# Nanobody design against a bacterial TetR family transcriptional regulator

The target, a TetR family transcriptional regulator: MTDKPYHHGNLRTELIEAGIDILNTEGLKGFSLRKVAAKCGVSHTAPYSHFRDIDALIMAMSEHVTNQFVESLSLFETGKANEEDAVLIIGKAYINFFKEHPPYFQFLFYHSGININLDKEDSQDYPPFAIFQKTAFDMFEKKGYKRESFPERLASLWSVVHGIVALLTNPNIKYSGDWQKVFQNIIK

The starting nanobody, numbered sequentially along its chain: QVQLQESGGGVVGPGGSLRLACAFSGRTEDILAVAWFRQTPGEERDFVAAIALLTGKISYGDFVEGRFTITRDNAKNTVNLQMNFLKPEDTADYYCAAVILEEYYGLKYYWGQGTQVTVSS

Predicted starting complex, target first:
């Protein structure tokens, strides 16, 4: 066993990432700050300098994923929002985010407690979905679709994107092709 | 209140280089990305480059073709655009923008006042 200093420059972020992995693997019942500390190779008390309790860590995990998701969607939409295929662009951004961060998919949709209401007429409370919905609704309006059809069309679009992400993030499913191209072929 | 100020514009010959800077302040914790756009009179603004402030991921417009590099100075709230191998068609007003997610509005762009780049033979 080698004694080495843990000067990684951001222990808080390491604890958050380890927390996501442990919560995904063991669920809430098996989740503890002690296990997170052990996974990071730090003392059992080290997490308490960053997080008051387990709920503070889970909140930080949710914020960490959410902020990166928002940023990823916003970067892809920046400079592309006025293009003919804005829906294609935002859907590709959605897929790319979880391709780069597979553990975030399970955490976000199965453990974080986000609430999405597709029947809601106004903007979604969860910011990544507010971006996704706004982009989709603006395109639906440009195409002249009836407003009463927007929720069903959004649900259809999300089903395609979400389904692709569910497949690509599942370690038991092998596909060597390009999921971005699969998405494009479906919605063309 | 988000404020952005561009600098570094000027006149240069074909094949020359310029370095633009965008200093931003106000609501800096809310900014998702800082972007450069350019505009010629009578045309819509054209996307040049963007950098995400949390992750550092970068996006370029197709016409850039590797000639421009966007960077962030982490010690200063400044984003730079290094422009190399400039062509006459790069002549435009260059604008810096901060991209912020606004409730009920989606992504909103907050613009600087622009800096002129002229590439002339």
């Amino acid at each position: 066993m080698t004694d080495k200093p843990y000067h990684h420059g951001n222990l808080r972020t390491e604890l958050i990432e380890a927390g996501i992995d442990i919560l995904n693997t063991e669920g809430l019942k098996g989740f503890s700050l002690r296990k997170v500390a052990a996974k990071c190779g730090v003392s059992h008390t080290a997490p308490y300098s960053h997080f008051r309790d387990i709920d503070a860590l889970i909140m930080a995990m949710s914020e960490h994923v959410t902020n990166q998701f928002v940023e990823s969607l916003s970067l892809f939409e920046t400079g592309k929002a006025n293009e003919e295929d804005a829906v294609l662009i935002i859907g590709k951004a959605y897929i790319n985010f979880f391709k780069e961060h597979p553990p975030y998919f399970q955490f976000l949709f199965y453990h974080s407690g986000i609430n999405i209401n597709l029947d809601k007429e106004d903007s979604q409370d969860y910011p990544p979905f507010a971006i996704f919905q706004k982009t989709a609704f603006d395109m639906f309006e440009k195409k002249g679709y009836k407003r009463e059809s927007f929720p069903e069309r959004l649900a259809s679009l999300w089903s395609v994107v979400h389904g692709i992400v569910a497949l690509l993030t599942n370690p038991n499913i092998k596909y060597s092709g390009d999921w971005q191209k699969v998405f494009q072929n479906i919605i063309k | 209140q988000v404020q952005l100020q561009e600098s570094g514009g000027g006149v240069v010959g074909p094949g020359g280089s310029l370095r633009l800077a965008c200093a931003f302040s106000g609501r800096t914790e809310d900014i998702l990305a800082v972007a450069w756009f350019r505009q010629t009179p009578g045309e819509e603004r054209d996307f040049v480059a963007a950098i995400a402030l949390l992750t550092g991921k970068i996006s370029y417009g197709d016409f850039v073709e590797g000639r421009f590099t966007i960077t962030r100075d982490n010690a200063k709230n400044t984003v730079n655009l290094q422009m190399n191998f400039l062509k006459p068609e790069d002549t435009a007003d260059y604008y810096c923008a901060a991209v912020i997610l606004e409730e009920y509005y989606g992504l909103k762009y907050y613009w600087g006042q622009g800096t002129q780049v002229t590439v002339s033979s």

All structures and binding effects described here are computed predictions, not laboratory measurements.

## The CDR2 and CDR3 loops

Val99Leu + Leu101Gln + Tyr109Asp is predicted to be very harmful to binding, so the starting design remains the current lead. In its CDR3, Leu101 rests against target Pro127 and Ile131, and Tyr109 against target Thr78, which Val99 only grazes. The mutant cannot be placed reliably on the target. Making two packing residues polar may be responsible, but the replacements cannot be judged separately.

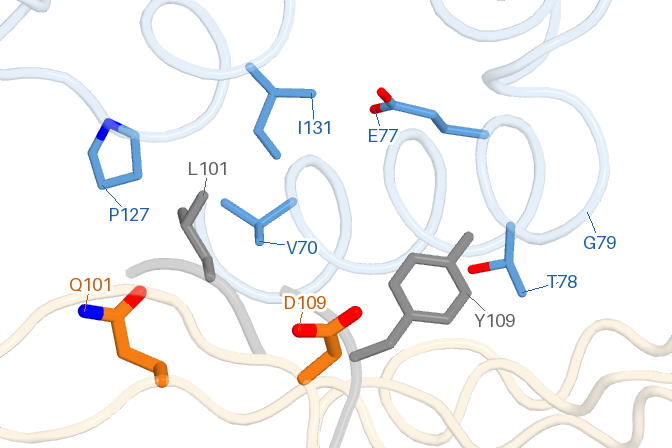
Leu101Gln + Tyr109Asp overlaid on the earlier pose, with old side chains gray, new ones orange and target residues, including Thr78, Pro127 and Ile131, blue. Dashes in these pictures mark polar contacts in a single prediction; only those that persist from model to model count as bonds in the text.

If Ala50Leu is made, binding is expected to be poorer. Leucine reaches target Leu75 and Thr78, which alanine hardly meets, but binder Leu32 loses target Ser74, and binder Leu53 and Leu54 lose a backbone hydrogen bond and packing, respectively, with target Glu71. The added bulk may push these residues out of position.

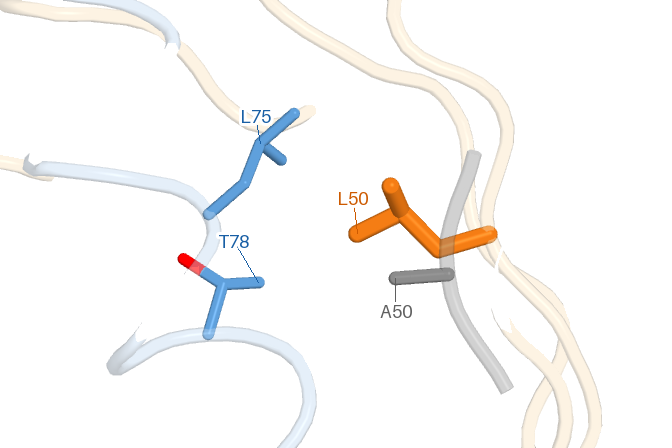
Ala50Leu beside target Leu75 and Thr78.

Introducing Ala52Pro + Leu107His + Tyr109His sharply lowers predicted affinity. The original residues lie against the target at Glu71, at Ser74 and Glu77, and at Thr78, respectively. No dependable bound structure emerges, so the cause remains open.

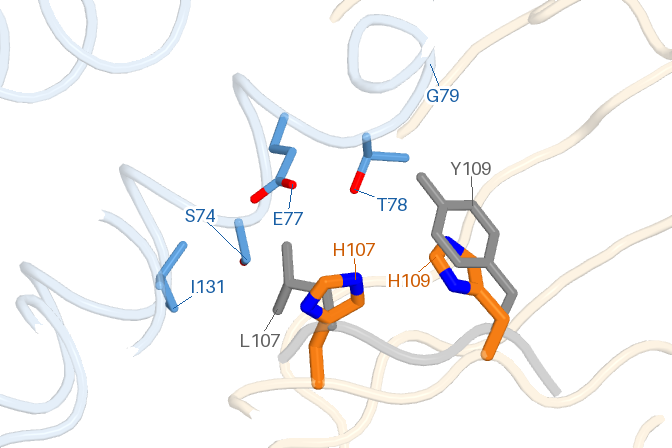
Leu107His + Tyr109His overlaid on the earlier pose, near target Ser74, Glu77 and Thr78.

The Leu54Ile mutant is modelled to bind far worse. Leucine covers target Asn67, Gln68 and Glu71, whereas isoleucine keeps only the Glu71 contacts, and binder Leu32, Leu53 and Ser59 also lose interactions. Isoleucine is the same size but branches closer to the backbone, which suggests that shape matters here.

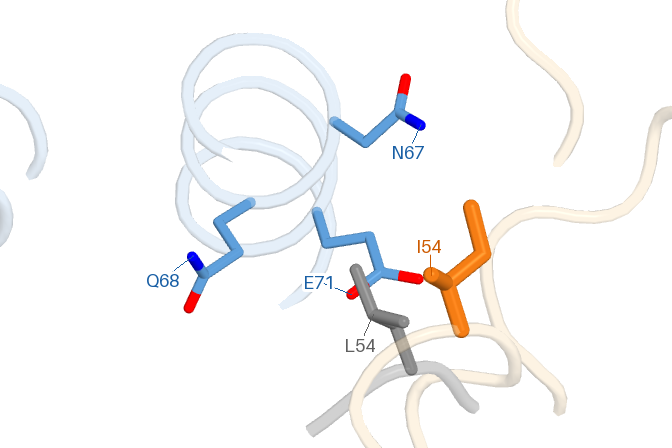
Leu54Ile beside target Asn67, Gln68 and Glu71.

For binding, Ala52Leu is computed to be highly damaging. Alanine's methyl group sits directly against target Glu71, and the leucine mutant has no trustworthy placement. There is probably too little room for a larger side chain.

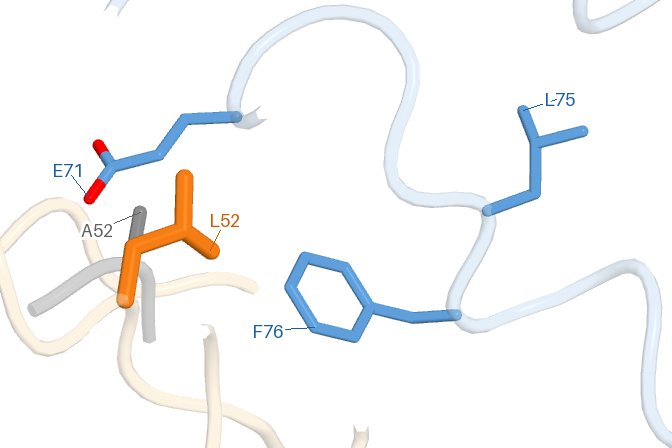
Ala52Leu overlaid on the earlier pose, near target Glu71, Leu75 and Phe76.

If Ala52Gly is made, binding is expected to be better, and this mutant becomes the current lead. Glycine only skims target Glu71 and Leu75, but binder Ala33 and Lys57 now meet Leu75, and framework Phe37 meets target Thr78. Binder Leu54 and Ser59 give up packing against Glu71 and Leu75, respectively. Removing a methyl group seems to let the surrounding surface settle more favorably against the target helix.

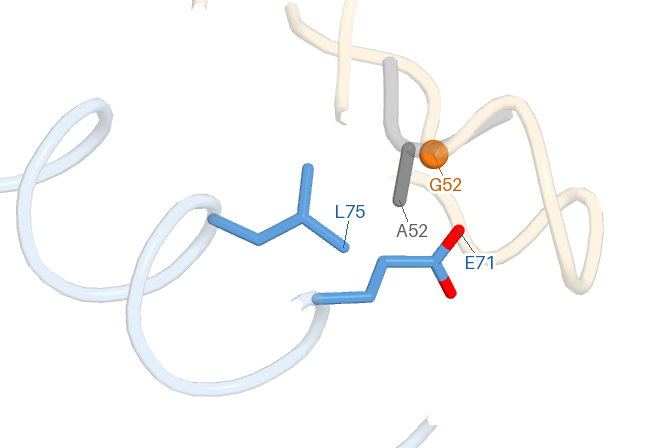
Ala52Gly beside target Glu71 and Leu75.

Introducing Leu54Asp + Thr55Val + Tyr104Phe greatly lowers computed affinity. Asp54 trades packing against target Asn67 and Gln68 for a hydrogen bond to Asn67. Val55 lacks the hydroxyl that bonded to target Glu71, and Phe104 stays peripheral. The binder shifts, gaining backbone bonds to Glu71 but losing its Ala33 and Phe37 contacts and the backbone bond between its Arg45 and target Asn82. The new hydrogen bonds apparently fail to repay the losses.

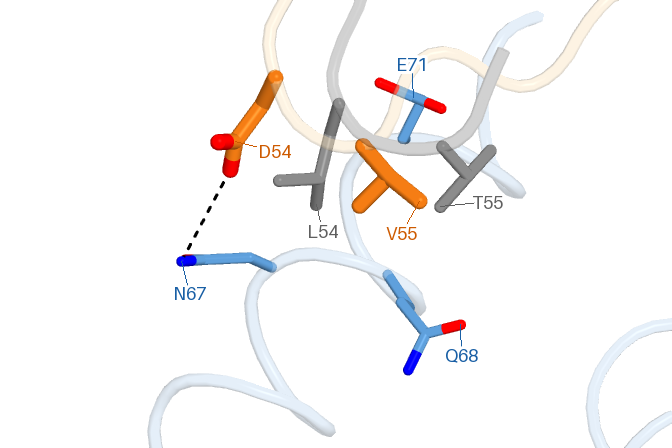
Leu54Asp + Thr55Val beside target Asn67, Gln68 and Glu71.

## Around target Ser74, Ile131 and Lys134

The Ile51Leu + Tyr105Thr + Leu107His mutant is predicted to bind worse. Binder positions 51 and 105 make only marginal contact before and after. Where Leu107 leaned on target Ser74 and Glu77, histidine hydrogen-bonds to both and reaches target Ile131. The binder also moves, however, and the contacts lost by its Leu32, Ala33 and Arg45 may outweigh the gains.

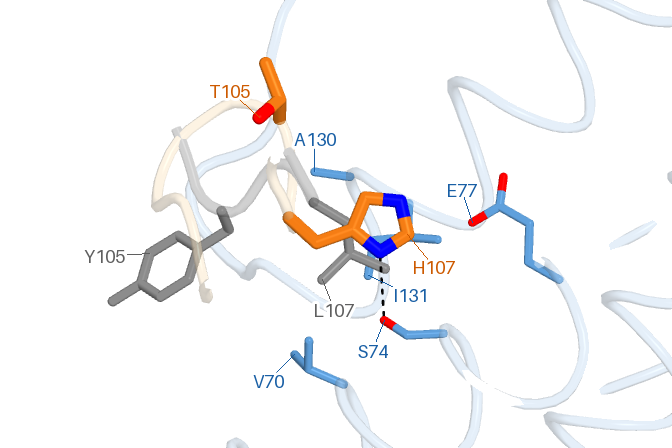
Tyr105Thr + Leu107His near target Ser74, Glu77, Ala130 and Ile131, with the old binder overlaid on the new pose.

Leu54Gly + Lys57Asn + Tyr105Trp is very harmful to modelled binding. Gly54 keeps the backbone bond to target Glu71 but has no side chain to cover Asn67 and Gln68. The shorter, neutral Asn57 loses the salt bridge to target Glu100 and most contact with target Leu75. Trp105 finds no steady partner, so it seems to offer no compensation.

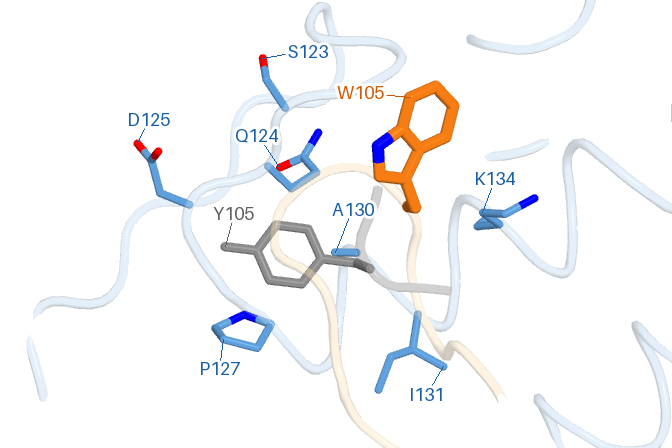
Tyr105Trp with target residues including Pro127, Ile131 and Lys134.

With Ala33Ser + Ala50Tyr + Tyr105Phe, binding is expected to be poorer. Ser33 exchanges packing against target Leu75 for a hydrogen bond to target Ser74. Two previously marginal positions engage: Tyr50 with target Phe76, and Phe105 with target Pro127, Ala130 and Ile131. The binder shifts onto Phe76, and its framework loses contacts with target Thr78, Gly79 and Asn82. As with leucine, bulk at position 50 may disturb the wider fit.

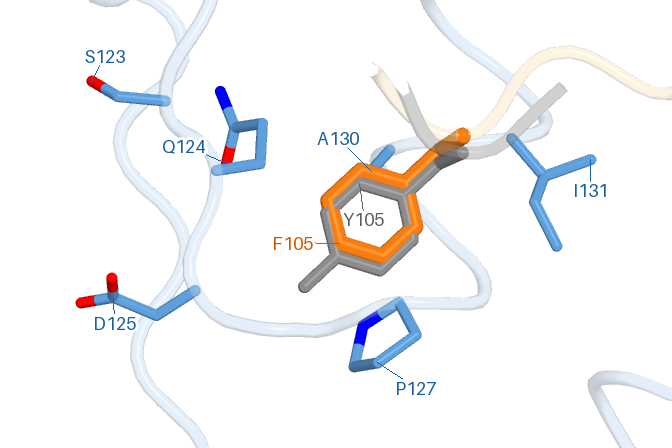
Tyr105Phe near target Pro127, Ala130 and Ile131.

Introducing Tyr104Asp + Gly106Arg + Leu107Phe raises predicted affinity, and all three join Gly52 in the current lead. Where glycine scarcely reached the target, Arg106 lies along target Lys134 and forms a salt bridge with target Asp138, which may offset having two positive charges close together. Phe107 keeps target Ser74 and exchanges Glu77 for Leu73 and Ile131, hydrophobic partners suited to an aromatic ring. Asp104 remains peripheral, while binder Tyr105 gains packing with Ile131 and binder Tyr109 a hydrogen bond to Glu77. The credit belongs to the combination.

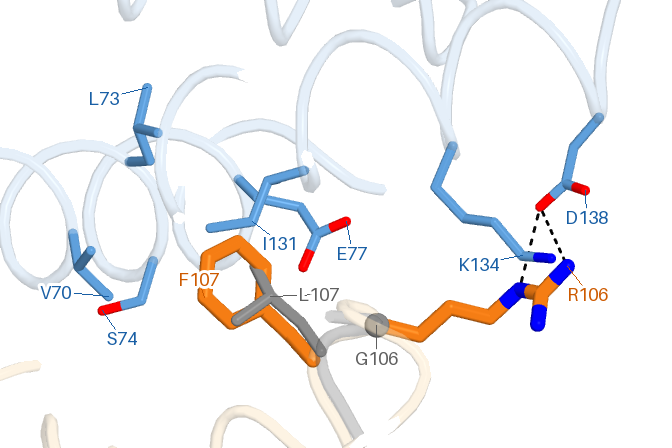
Gly106Arg + Leu107Phe near target Leu73, Ser74, Ile131, Lys134 and Asp138.

## The contact loops and their margins

The Tyr109Phe mutant is modelled to bind about the same, so the current lead keeps tyrosine. Hydrogen bonds to target Glu77 and Thr78 disappear, but the ring rests against both residues. The hydroxyl appears dispensable, perhaps because water can satisfy the same partners.

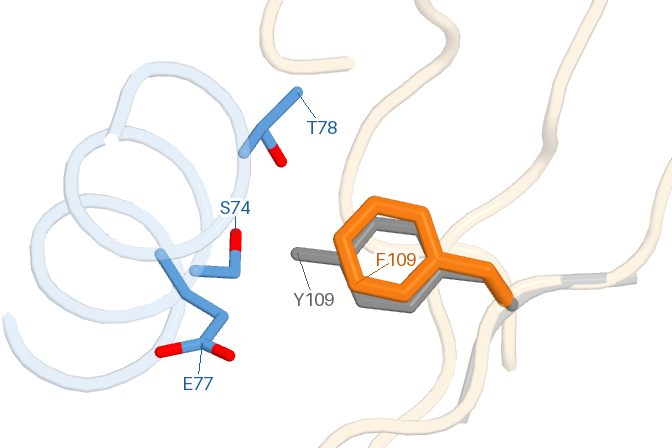
Tyr109Phe beside target Ser74, Glu77 and Thr78.

For binding, Gly52Ser + Leu101Glu + Tyr105Asn is predicted to be severely harmful. In the current lead, Leu101 meets target Ile131, and Tyr105 covers target Pro127, Ala130 and Ile131. The mutant yields no reliable complex. Polar groups facing this nonpolar patch and crowding at binder position 52 are both plausible causes.

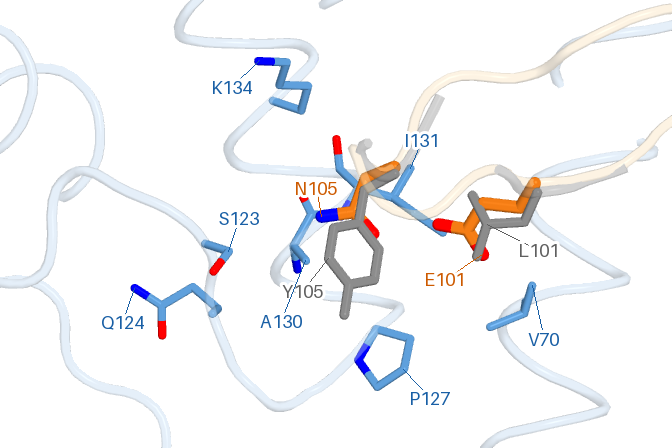
Leu101Glu + Tyr105Asn overlaid on the earlier pose, near target Pro127, Ala130 and Ile131.

If Asp30Ser + Val34Ile + Ile100Thr is made, binding is expected to be comparable, and the replacements are not kept. None of these positions holds a steady contact with the target before or after, which probably explains the tolerance.

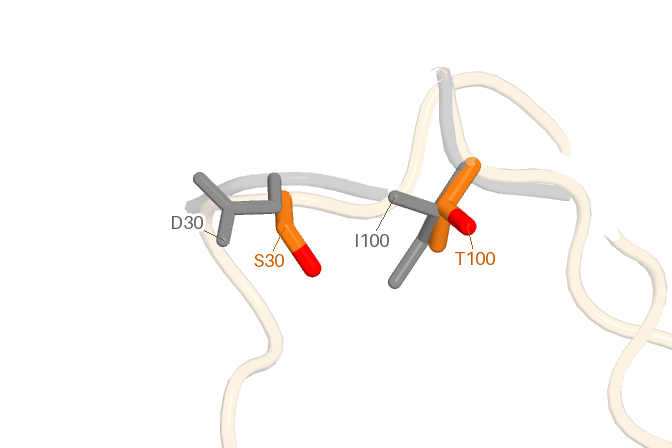
Asp30Ser + Ile100Thr, with no target residue near enough to draw.

Introducing Gly52Tyr + Leu101Ser + Arg106Trp steeply lowers computed affinity. Tyrosine puts a ring where space seems scarce, serine removes the hydrophobic side chain that met target Ile131, and tryptophan cannot form the salt bridge to target Asp138. Without a credible bound structure, any of these could be responsible.

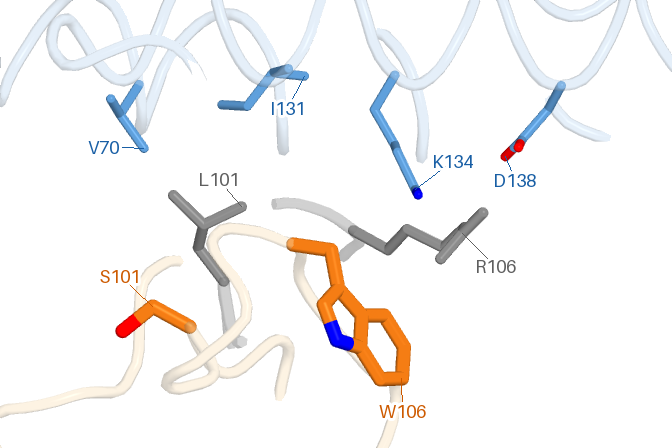
Leu101Ser + Arg106Trp overlaid on the earlier pose, near target Val70, Ile131, Lys134 and Asp138.

The Leu54Asn + Thr55Tyr + Leu101Trp mutant is predicted to bind far worse. The rings add packing, Tyr55 with target Asn67 and Trp101 with target Val70 and Pro127. However, Asn54 no longer covers target Asn67 and Gln68, and target Glu71 loses its bonds to the binder's Thr55 hydroxyl and Leu53 backbone. Binder Tyr109 also loses its bond to target Glu77. Extra bulk seems a poor substitute for these specific interactions.

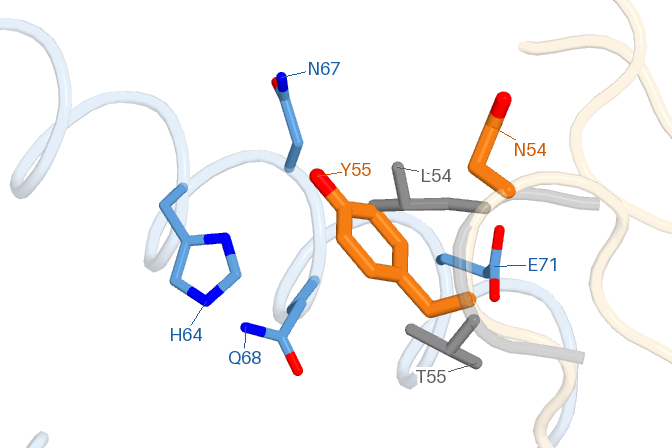
Leu54Asn + Thr55Tyr near target His64, Asn67, Gln68 and Glu71.

Ile51Val is inconsequential for modelled binding and is not adopted. Either side chain only brushes target Leu75, so trimming it presumably costs little.

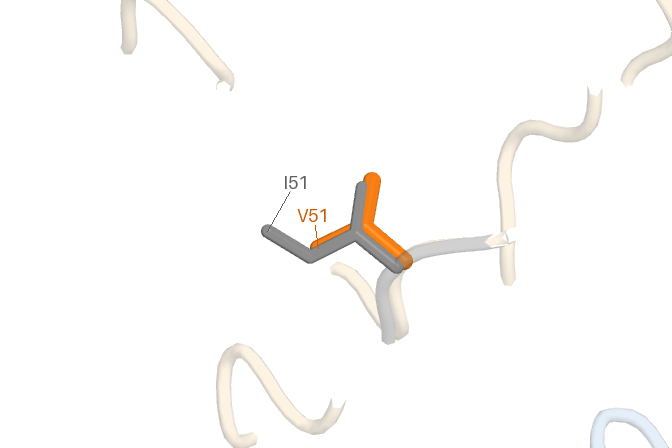
Ile51Val, with no target residue near enough to draw.

## The whole interface

The best design overall carries Ala52Gly + Tyr104Asp + Gly106Arg + Leu107Phe. It is predicted to bind far better than the starting nanobody, and its interface is modelled with confidence.

Final sequence: QVQLQESGGGVVGPGGSLRLACAFSGRTEDILAVAWFRQTPGEERDFVAAIGLLTGKISYGDFVEGRFTITRDNAKNTVNLQMNFLKPEDTADYYCAAVILEEDYRFKYYWGQGTQVTVSS

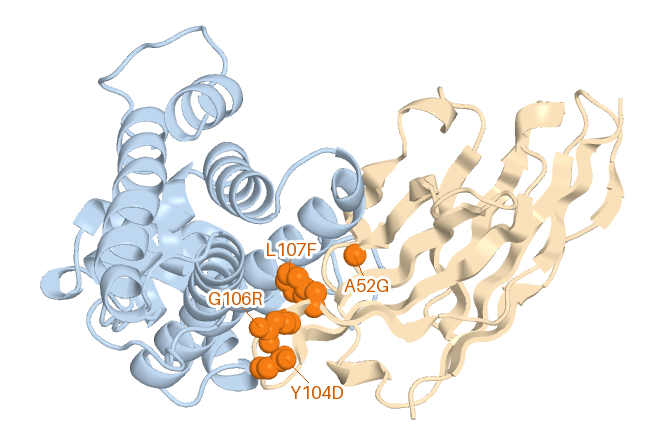
The final complex, with the target pale blue, the binder pale orange and the side chains that differ from the start as orange spheres.

In CDR2, the predictions favor a close fit around target Glu71, with glycine at binder position 52, backbone hydrogen bonds from positions 53 to 55, and the hydroxyl of Thr55. Leucine is preferred at 54, where even isoleucine fares badly. Binder Lys57 supplies a positive charge for target Glu100, although neither it nor Thr55 is tested alone.

In CDR3, they favor hydrophobic or aromatic side chains at 101, 105 and 107 around target Ile131, together with arginine at 106 reaching target Asp138, preferences inferred from combined replacements. At 109, either tyrosine or phenylalanine serves against target Thr78. Binder Leu32, Ala33, Phe37, Arg45 and Phe47 complete the interface.

The predictions discourage bulk at binder positions 50 and 52, combinations that make the hydrophobic contacts polar, and new local contacts that come at the expense of the fit along the target helix running from Asn67 to Asn82.